The binder covers a mostly helical face of its target, an HTH merR-type domain-containing protein from Lactobacillaceae. Tyrosines stand out from this surface among lysines and arginines, and an arginine-rich stretch of strand and loop lies alongside. The binder is an antibody Fv, with residues numbered sequentially along each chain. Both the structures and the effects on binding described here come from computation, and none has been measured.

Target sequence: MAYSIGQVAEKTGLSSYTLRYYDKEGLMPFVHRGNGGRREFTENDMDFVDLISCLKETGMSLKEIRDFVKYVNGRQYYFGRTISYV

Starting binder: VH: QVQLVQSGAEVKKPGASVKVSCKASGYTFTRYDIHWVRQAPGQGLEWMGTIDTEDGKANYAQKFQGRVSMTRDTSTSTVYMELSSLRYEDTAVYYCARDEGDDDSGDDPEFGDGFGYWGQGTLVTVSS VL: QSVLTQPASVSGSPGQSITISCTGTSSVNIEDVEVSWYQQHPGKAPKLMIYENNKRPSGVSSRFSGSKSGNTASLTISGLQAEDEADYYCFSILDPDRNVFGGGTKLTVL

Folding the sequences together gives this model.
């Protein structure tokens, strides 16, 4: 099931502008664009969006979040388990 | 061909409200956010907020939270910025600008990022 | 007053190169975020000159270049021309609710 950025915004309580900012800053490297160039989010991607929001709320810097995302993305079999621990 | 055309100059008294319009043309209106930026006479640029033209949700600078409202009308491709409880220091030129950043259309915008297209500006004067 | 600090003014002669700086204050770090630069002539809307630290929009002269090192972004204008006389602003998105312009720099071409 693919979700639009607007559906993710509704479900997470974030603005679509905030989500585009996260993507622009390299915090959502997993999000793909489908037909027509629209961002498509999976269920796992929505869990990851919640994780990013949580990390920002704890005061983690953009650089630290980006480094964490690169680490998790490079070890894909751990990604789902990492999301579960937040 | 991308154009942002703003409403005309306004003179208001302290405590009043002003609503400035910005009509977009030459592109698919809902694919780009619109920002509002103001400039007091002899001063620098000040970001006020942004509105997502597709879902109508806005983000406001903390300074204006509670006094500013940004809305849009997709049927006329127009955004509005309303500033209430006007003070003398709200005298400024108010600009709308299109965010060239990543839309969901997959279109390749001319600028790639930043505020690439600006309205002509609307002078709002707060005077008693 | 802005959390992005620019010199109030800079000047140069035609044909020279000049650099305008934009530095985050002690509480603001722009190292990890993107910086853009805007040119504004008197009575006109701003014009985007540089985005994503060092990229030029289509139609902007290669005389304009941007860079960032640590907490300081720089706009460099080479081959200075009279029409470059304008105000210049850096801009950065520090948070979705915190989009910030620098205080601005007046460039005078002597």
């Amino acid at each position: 099931m693919a979700y639009s950025i607007g559906q993710v915004a509704e479900k997470t309580g974030l603005s679509s502008y905030t989500l585009r900012y996260y993507d622009k800053e390299g915090l959502m490297p997993f999000v793909h664009r489908g037909n027509g160039g629209r961002r498509e989010f999976t269920e796992n991607d929505m869990d990851f969006v919640d994780l990013i929001s949580c990390l920002k709320e704890t005061g983690m810097s953009l650089k630290e979040i980006r480094d964490f995302v690169k680490y998790v993305n490079g070890r894909q079999y751990y990604f789902g388990r990492t999301i579960s621990y937040v | 061909q991308v154009q942002l055309v703003q409403s005309g100059a306004e003179v208001k008294k302290p405590g009043a409200s002003v609503k400035v319009s910005c009509k977009a043309s030459g592109y698919t209106f809902t694919r780009y956010d619109i920002h509002w930026v103001r400039q007091a006479p002899g001063q620098g640029l000040e970001w006020m907020g942004t509105i997502d033209t597709e879902d109508g949700k806005a983000n406001y600078a903390q300074k204006f939270q509670g006094r500013v409202s940004m809305t849009r009308d997709t049927s006329t491709s127009t955004v509005y910025m309303e500033l209430s409880s006007l003070r003398y220091e709200d005298t400024a030129v108010y600009y709308c600008a299109r965010d060239e950043g990543d839309d969901d259309s997959g279109d390749d915008p001319e600028f790639g990022d930043g505020f690439g297209y600006w309205g002509q500006g609307t002078l709002v004067t707060v005077s008693s | 007053q802005s959390v992005l600090t620019q010199p109030a003014s800079v000047s140069g002669s035609p044909g020279q190169s000049i650099t305008i700086s934009c530095t985050g204050t002690s509480s603001v770090n722009i190292e990890d975020v993107e910086v853009s630069w805007y040119q504004q002539h008197p009575g006109k809307a701003p014009k985007l000159m540089i985005y994503e630290n060092n990229k030029r929009p289509s139609g902007v002269s290669s005389r304009f270049s941007g860079s960032k090192s640590g907490n300081t972004a720089s706009l460099t204008i080479s081959g200075l021309q009279a029409e470059d006389e304008a105000d210049y602003y850096c801009f950065s998105i520090l948070d979705p609710d915190r989009n910030v312009f620098g205080g601005g720099t007046k460039l005078t071409v002597l």

At the start, heavy His35, Thr50 and Asn59 and light Pro96 and Asn99 gather around target Tyr17, while light Ile93 lies against target Tyr21. Acidic binder residues pair with the target's Arg20, Lys24, Arg33, Arg39 and Lys56. Each design is made from, and compared with, the best one so far, called the template.

The first change, heavy D104R, is predicted to be tolerated, with no real gain, so the template stays. In CDR-H3, Asp104 forms a salt bridge with target Arg39 and meets target Arg38 through packing and a backbone hydrogen bond. Arginine gives these up and rests against target Arg20 despite their like charges, which suggests the original contacts are dispensable here.

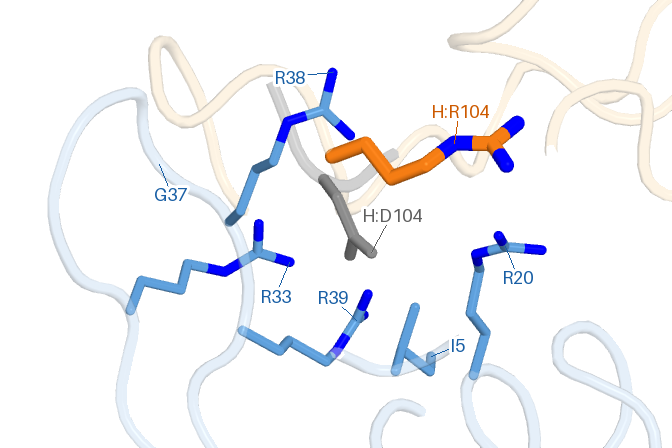
Heavy D104R near target Arg20, Arg38 and Arg39, with the old side chain in gray, the new one in orange and target residues in blue. Here and below, any dashes link polar atoms that lie close in one sampled model; the text follows the consensus of the predictions, so the two can differ.

Light D32Y is expected to hurt. This CDR-L1 aspartate only grazes target Glu25, Lys63 and Arg66, yet with tyrosine the complex cannot be modelled reliably. Such light contacts do little to explain the result, though an acid may suit the two basic neighbors.

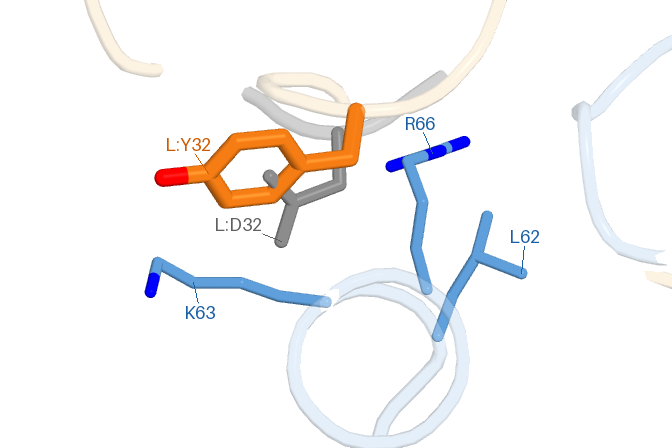
Light D32Y beside target Leu62, Lys63 and Arg66.

For light I93F, the predicted effect is negative. Ile93, in CDR-L3, packs against target Tyr21 and hydrogen-bonds to it through its own backbone. The variant has no dependable binding orientation. Phenylalanine is also hydrophobic, so its larger, flatter shape may be the trouble.

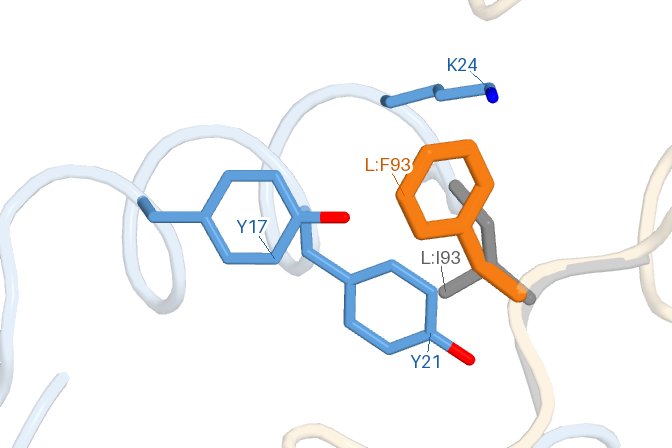
Light I93F with target Tyr17, Tyr21 and Lys24.

Combining heavy D52E, heavy D113N and light P96R is predicted to diminish binding. In the template, the two aspartates form salt bridges with target Arg20 and Lys24 respectively, and the proline nestles against target Tyr17, Thr18 and Tyr21. The changes lengthen one acid, neutralize the other and bring a positive charge to an aromatic patch. The resulting model is too uncertain to single out a cause.

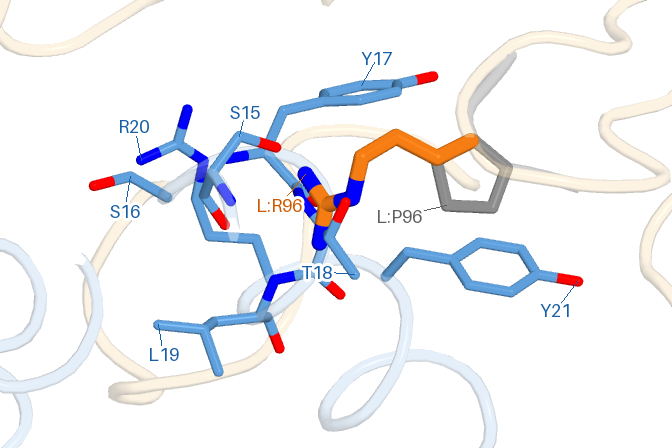
Light P96R by target Tyr17, Thr18 and Tyr21.

Heavy D52I, D104S and S105P together are predicted to be damaging. They remove the acids that pair with target Arg20 and Arg39, and put a rigid proline where serine brushes target Gly36. No convincing complex emerges. Since heavy Asp104 has already been replaced without predicted cost, the other two changes are reasonable suspects, though neither is tested alone.

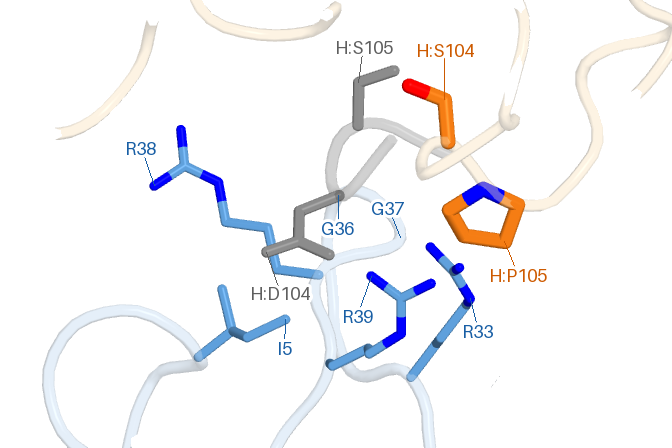
Heavy D104S and S105P near target Gly36, Arg38 and Arg39.

With heavy D33W, light D32Y and light I93S, the predicted effect is negative, and the binder's placement is uncertain. A bulky tryptophan replaces the CDR-H1 acid paired with target Arg20, and serine offers target Tyr21 far less packing surface than isoleucine. Light D32Y is unfavorable alone, so the cost of the other two is unknown.

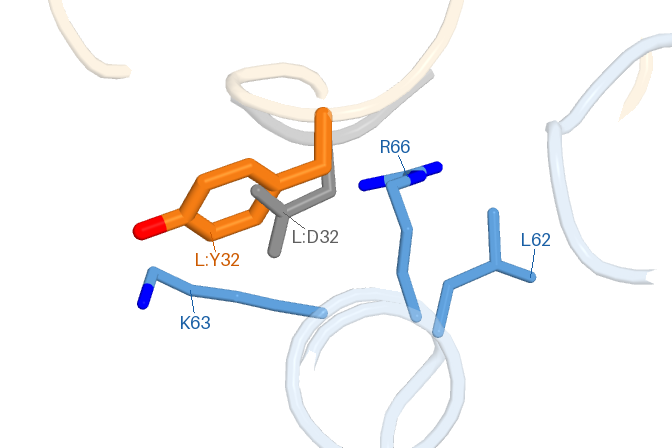
Light D32Y alongside target Leu62, Lys63 and Arg66.

Heavy D107E, light E31G and light N99Q are expected to help, and this design becomes the template. Neither of the first two positions holds a lasting contact with the target, before or after. Light Gln99 keeps the hydrogen bond that asparagine makes to target Tyr17. Its longer reach might improve the geometry, but the contacts offer no clear explanation, and the credit belongs to the set.

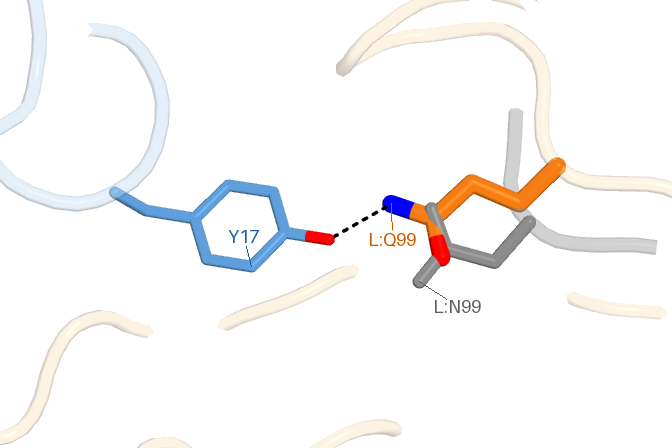
Light N99Q next to target Tyr17.

Heavy D104Y, light V33L and light I93F are predicted to diminish binding sharply. They enlarge the acid bound to target Arg39, a valine skimming target Tyr21, Glu25 and Leu62, and the isoleucine on target Tyr21. The model finds no trustworthy fit. Light I93F is already a liability alone, and the extra bulk may compound it.

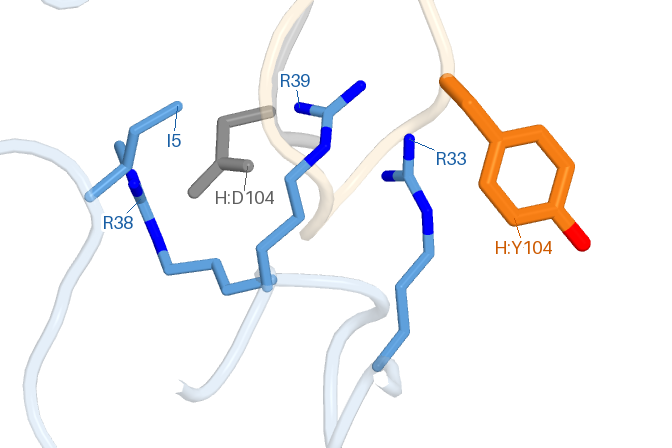
Heavy D104Y with target Arg33, Arg38 and Arg39.

Light I93G is predicted to be severely damaging, and leaves no reliably placed complex. Glycine could in principle keep the backbone hydrogen bond to target Tyr21, but it has no side chain to pack and makes the loop more flexible. With both larger and smaller replacements faring poorly, this position seems to need a closely matched shape.

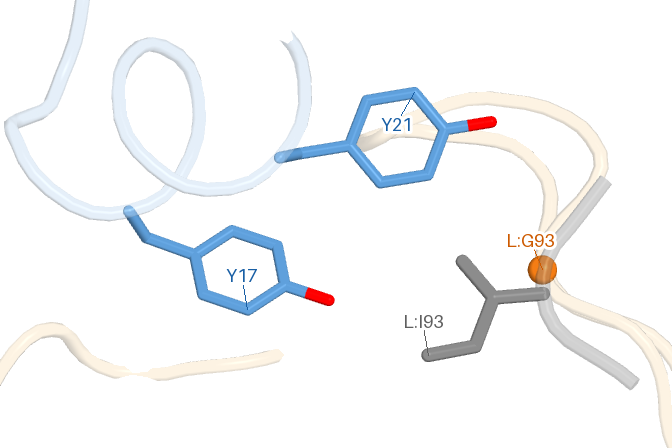
Light I93G beside target Tyr17 and Tyr21.

For heavy T50V, heavy D102E and light P96M, the predicted effect is strongly negative. Heavy Thr50 and light Pro96 both press on target Tyr17, while heavy Asp102 bridges to target Arg33 and Arg39. Valine keeps threonine's shape without its hydroxyl, glutamate extends the charge, and methionine swaps a ring for a flexible chain. These look like modest changes, but the model is too uncertain to show which matters.

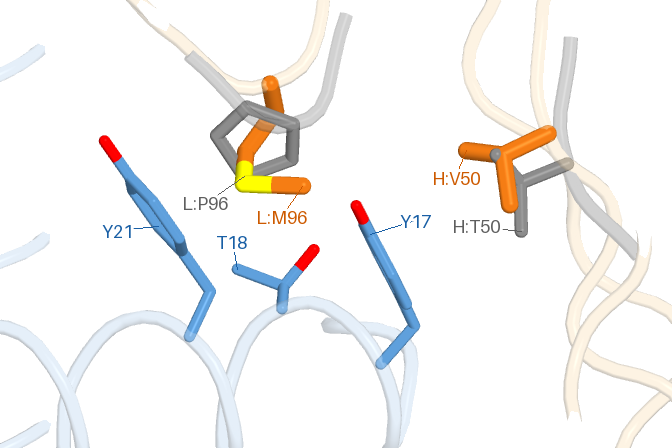
Light P96M and heavy T50V around target Tyr17, Thr18 and Tyr21.

Heavy D33A, heavy G112R and light E34K are predicted to boost binding, and all three enter the template. Heavy Ala33 still packs on target Tyr17 but loses the salt bridge to target Arg20. Light Lys34 trades a salt bridge with target Lys24 for a hydrogen bond to that residue's backbone, and heavy Arg112 just reaches the same lysine. Meanwhile, heavy Asp52 gains packing on target Tyr17 and a hydrogen bond to the backbone of target Ser16, as heavy Asn59 lets go of target Ser15. A closer fit around the tyrosine may outweigh the two lost salt bridges.

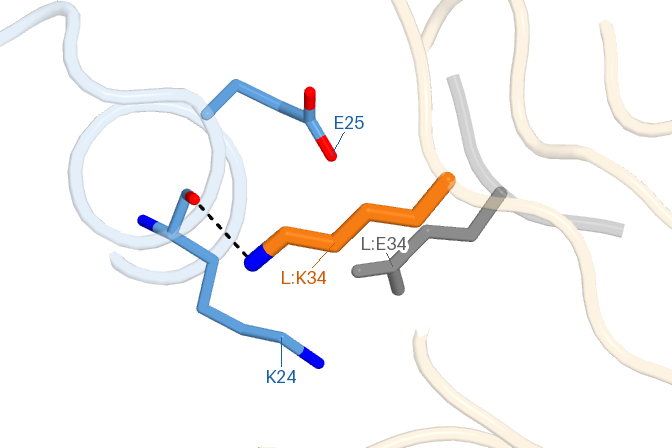
Light E34K near target Lys24 and Glu25.

Light D32S, I93L and L94Y are expected to hurt. Light Ser32 preserves the aspartate's contacts with target Lys63 and Arg66. Light Leu93 still packs on target Tyr21, but the backbone hydrogen bond to that tyrosine now comes from light Tyr94, where leucine made only glancing contact. The shift suggests that CDR-L3 sits differently, although the lost charge at light position 32 could also contribute.

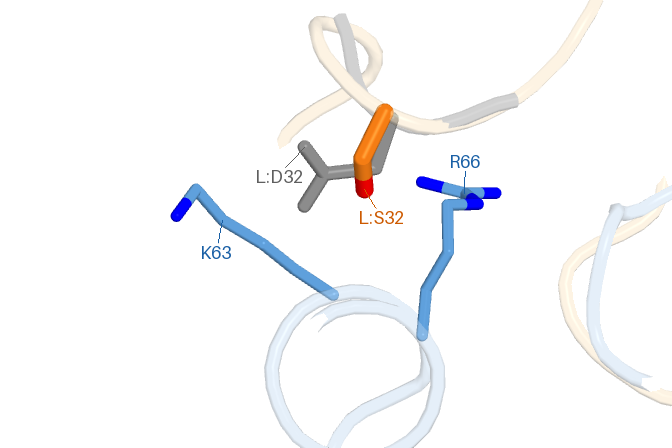
Light D32S with target Lys63 and Arg66.

Heavy D103I, heavy R112T and light P96L are predicted to make little difference, and are not kept. Heavy Ile103 retains the hydrogen bond to target Arg33, which uses the binder's backbone, while heavy Thr112 loses a faint contact with target Lys24. Light Leu96 covers target Thr18 and Tyr21, as proline does, and adds Tyr17. Elsewhere, CDR-H2 loses polar contacts with target Leu14, Ser16 and Arg20, so gains and losses may cancel.

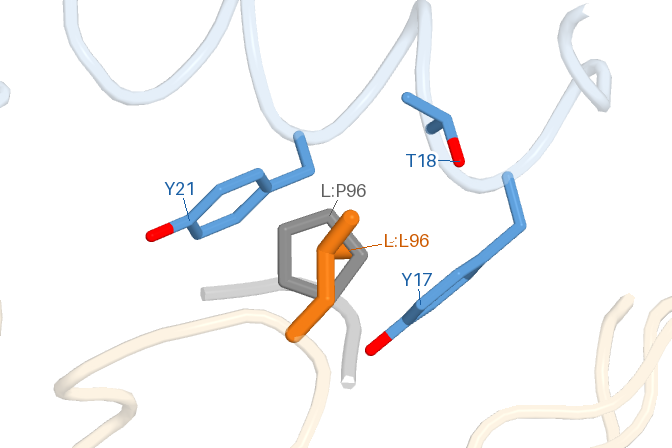
Light P96L against target Tyr17, Thr18 and Tyr21.

Heavy R112K is predicted to be tolerated, leaving the template as it is. Lysine keeps the positive charge and, like arginine, hardly meets target Lys24. This position appears to contribute little directly.

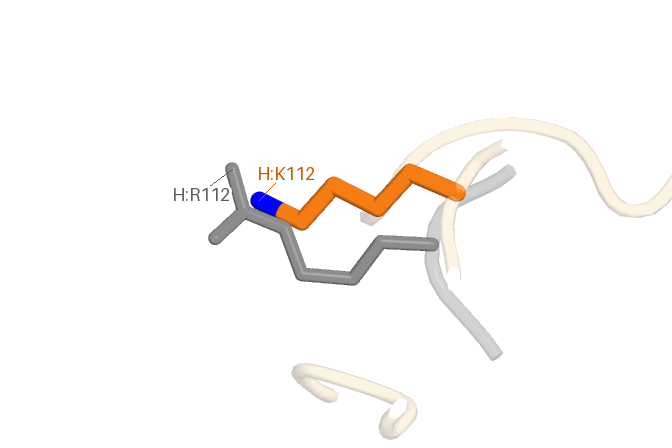
A close view of heavy R112K, with no target residue near enough to be drawn.

The predicted effect of heavy A33L is negative. Leucine packs on target Tyr17 as alanine does, but heavy His35 loses its contact with that ring, and heavy Asp52 loses its hydrogen bond to the backbone of target Ser16. Heavy Asn59 regains target Ser15, evidently without making up the difference. The larger side chain probably keeps its neighbors from settling close.

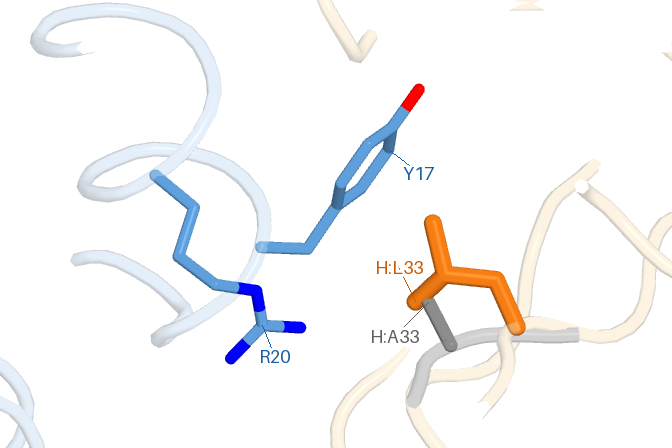
Heavy A33L by target Tyr17 and Arg20.

Heavy D113Y is predicted to be advantageous, and gives the new template. The CDR-H3 aspartate forms a salt bridge with target Lys24, whereas tyrosine packs against that lysine and hydrogen-bonds to target Glu25. Heavy Glu100 takes over the salt bridge, and heavy Asn59 gains hydrogen bonds to target Ser15 and Thr18, though heavy Asp52 loses its pairing with target Arg20. Tyrosine plausibly suits these oppositely charged neighbors because its ring can lie along the lysine's carbon chain while its hydroxyl serves the glutamate.

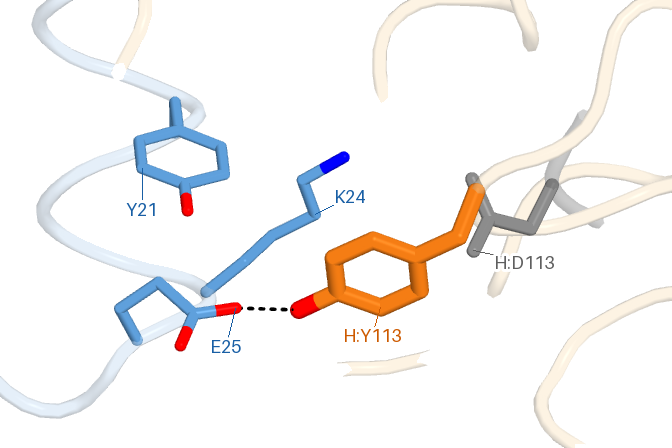
Heavy D113Y with target Tyr21, Lys24 and Glu25.

Heavy E54Q, N59Q and G106I have a roughly neutral predicted effect, so the template holds. Heavy Gln54 turns a salt bridge with target Arg20 into a hydrogen bond. Heavy Gln59 keeps the bonds to target Ser15 and Thr18 and adds packing on Tyr17, while heavy Ile106 loses glycine's slight contact with target Arg33 and Gly37. Heavy Glu107 gains a salt bridge to target Arg38 as heavy Glu100 loses its bridge to target Lys24, in what looks like an even trade.

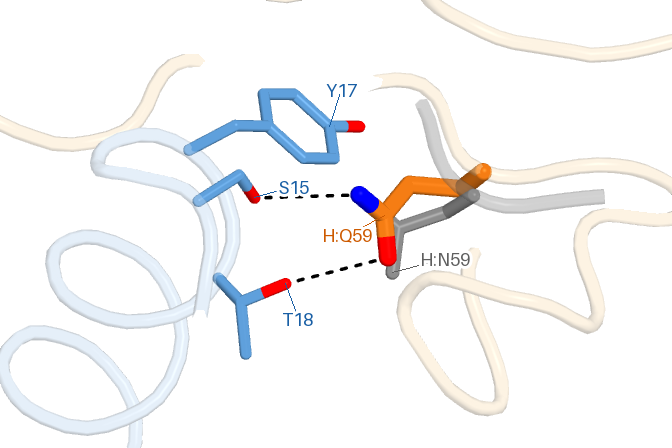
Heavy N59Q near target Ser15, Tyr17 and Thr18.

Heavy Y113N, light D95E and light P96S are expected to hurt badly. Light Glu95 keeps the salt bridge to target Lys56. Heavy Asn113, however, scarcely reaches target Lys24 and loses the bond to Glu25, and heavy Glu100 loses its salt bridge too. Light Ser96 touches only target Thr18, where proline also covers Tyr21 and Tyr22. Stripping packing from two places is the likely cause, though their shares cannot be separated.

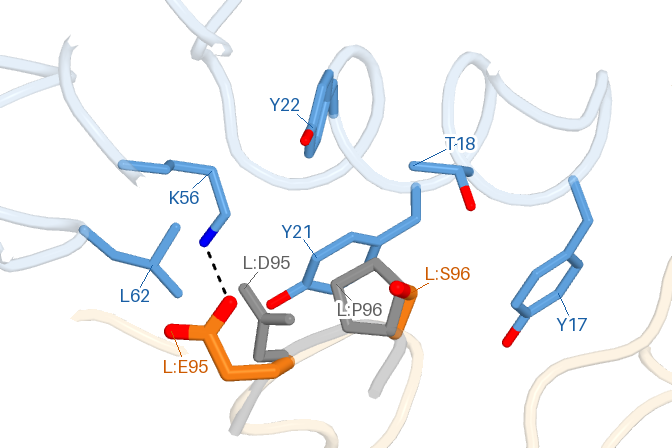
Light P96S and D95E among target Thr18, Tyr21, Tyr22 and Lys56.

The best design overall is the template formed by heavy D113Y. It carries heavy D33A, D107E, G112R and D113Y with light E31G, E34K and N99Q. It is predicted to bind far better than the starting antibody, and its interface is modelled with confidence.

Final binder: VH: QVQLVQSGAEVKKPGASVKVSCKASGYTFTRYAIHWVRQAPGQGLEWMGTIDTEDGKANYAQKFQGRVSMTRDTSTSTVYMELSSLRYEDTAVYYCARDEGDDDSGEDPEFRYGFGYWGQGTLVTVSS VL: QSVLTQPASVSGSPGQSITISCTGTSSVNIGDVKVSWYQQHPGKAPKLMIYENNKRPSGVSSRFSGSKSGNTASLTISGLQAEDEADYYCFSILDPDRQVFGGGTKLTVL

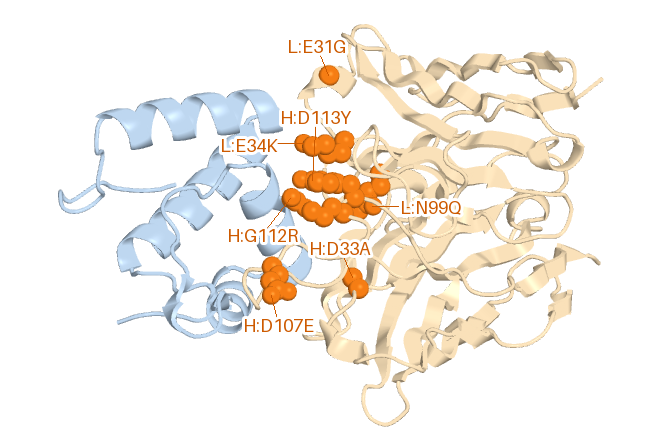
The whole final complex, with the target in pale blue, the binder in pale orange and the side chains that differ from the start as orange spheres.

The predictions favor a close fit around the target's Tyr17 and Tyr21. For Tyr17, that means a small residue at heavy 33, with heavy His35, Thr50 and Asp52 packed nearby and an amide at light 99 for a hydrogen bond. For Tyr21, it means isoleucine at light 93 and a nonpolar residue at light 96, either proline or perhaps leucine. Tyrosine at heavy 113 is favored against target Lys24 and Glu25, and an amide at heavy 59 suits target Ser15 and Thr18.

Around this core, the modelled interface pairs acids at heavy 54, 100, 103 and 104 and light 95 with the target's Arg20, Lys24, Arg33, Arg39 and Lys56, although several individual salt bridges appear expendable. The predictions argue against replacing light Ile93, adding bulk at heavy 33, putting tyrosine at light 32, or shrinking heavy 113 and light 96 together to small polar residues.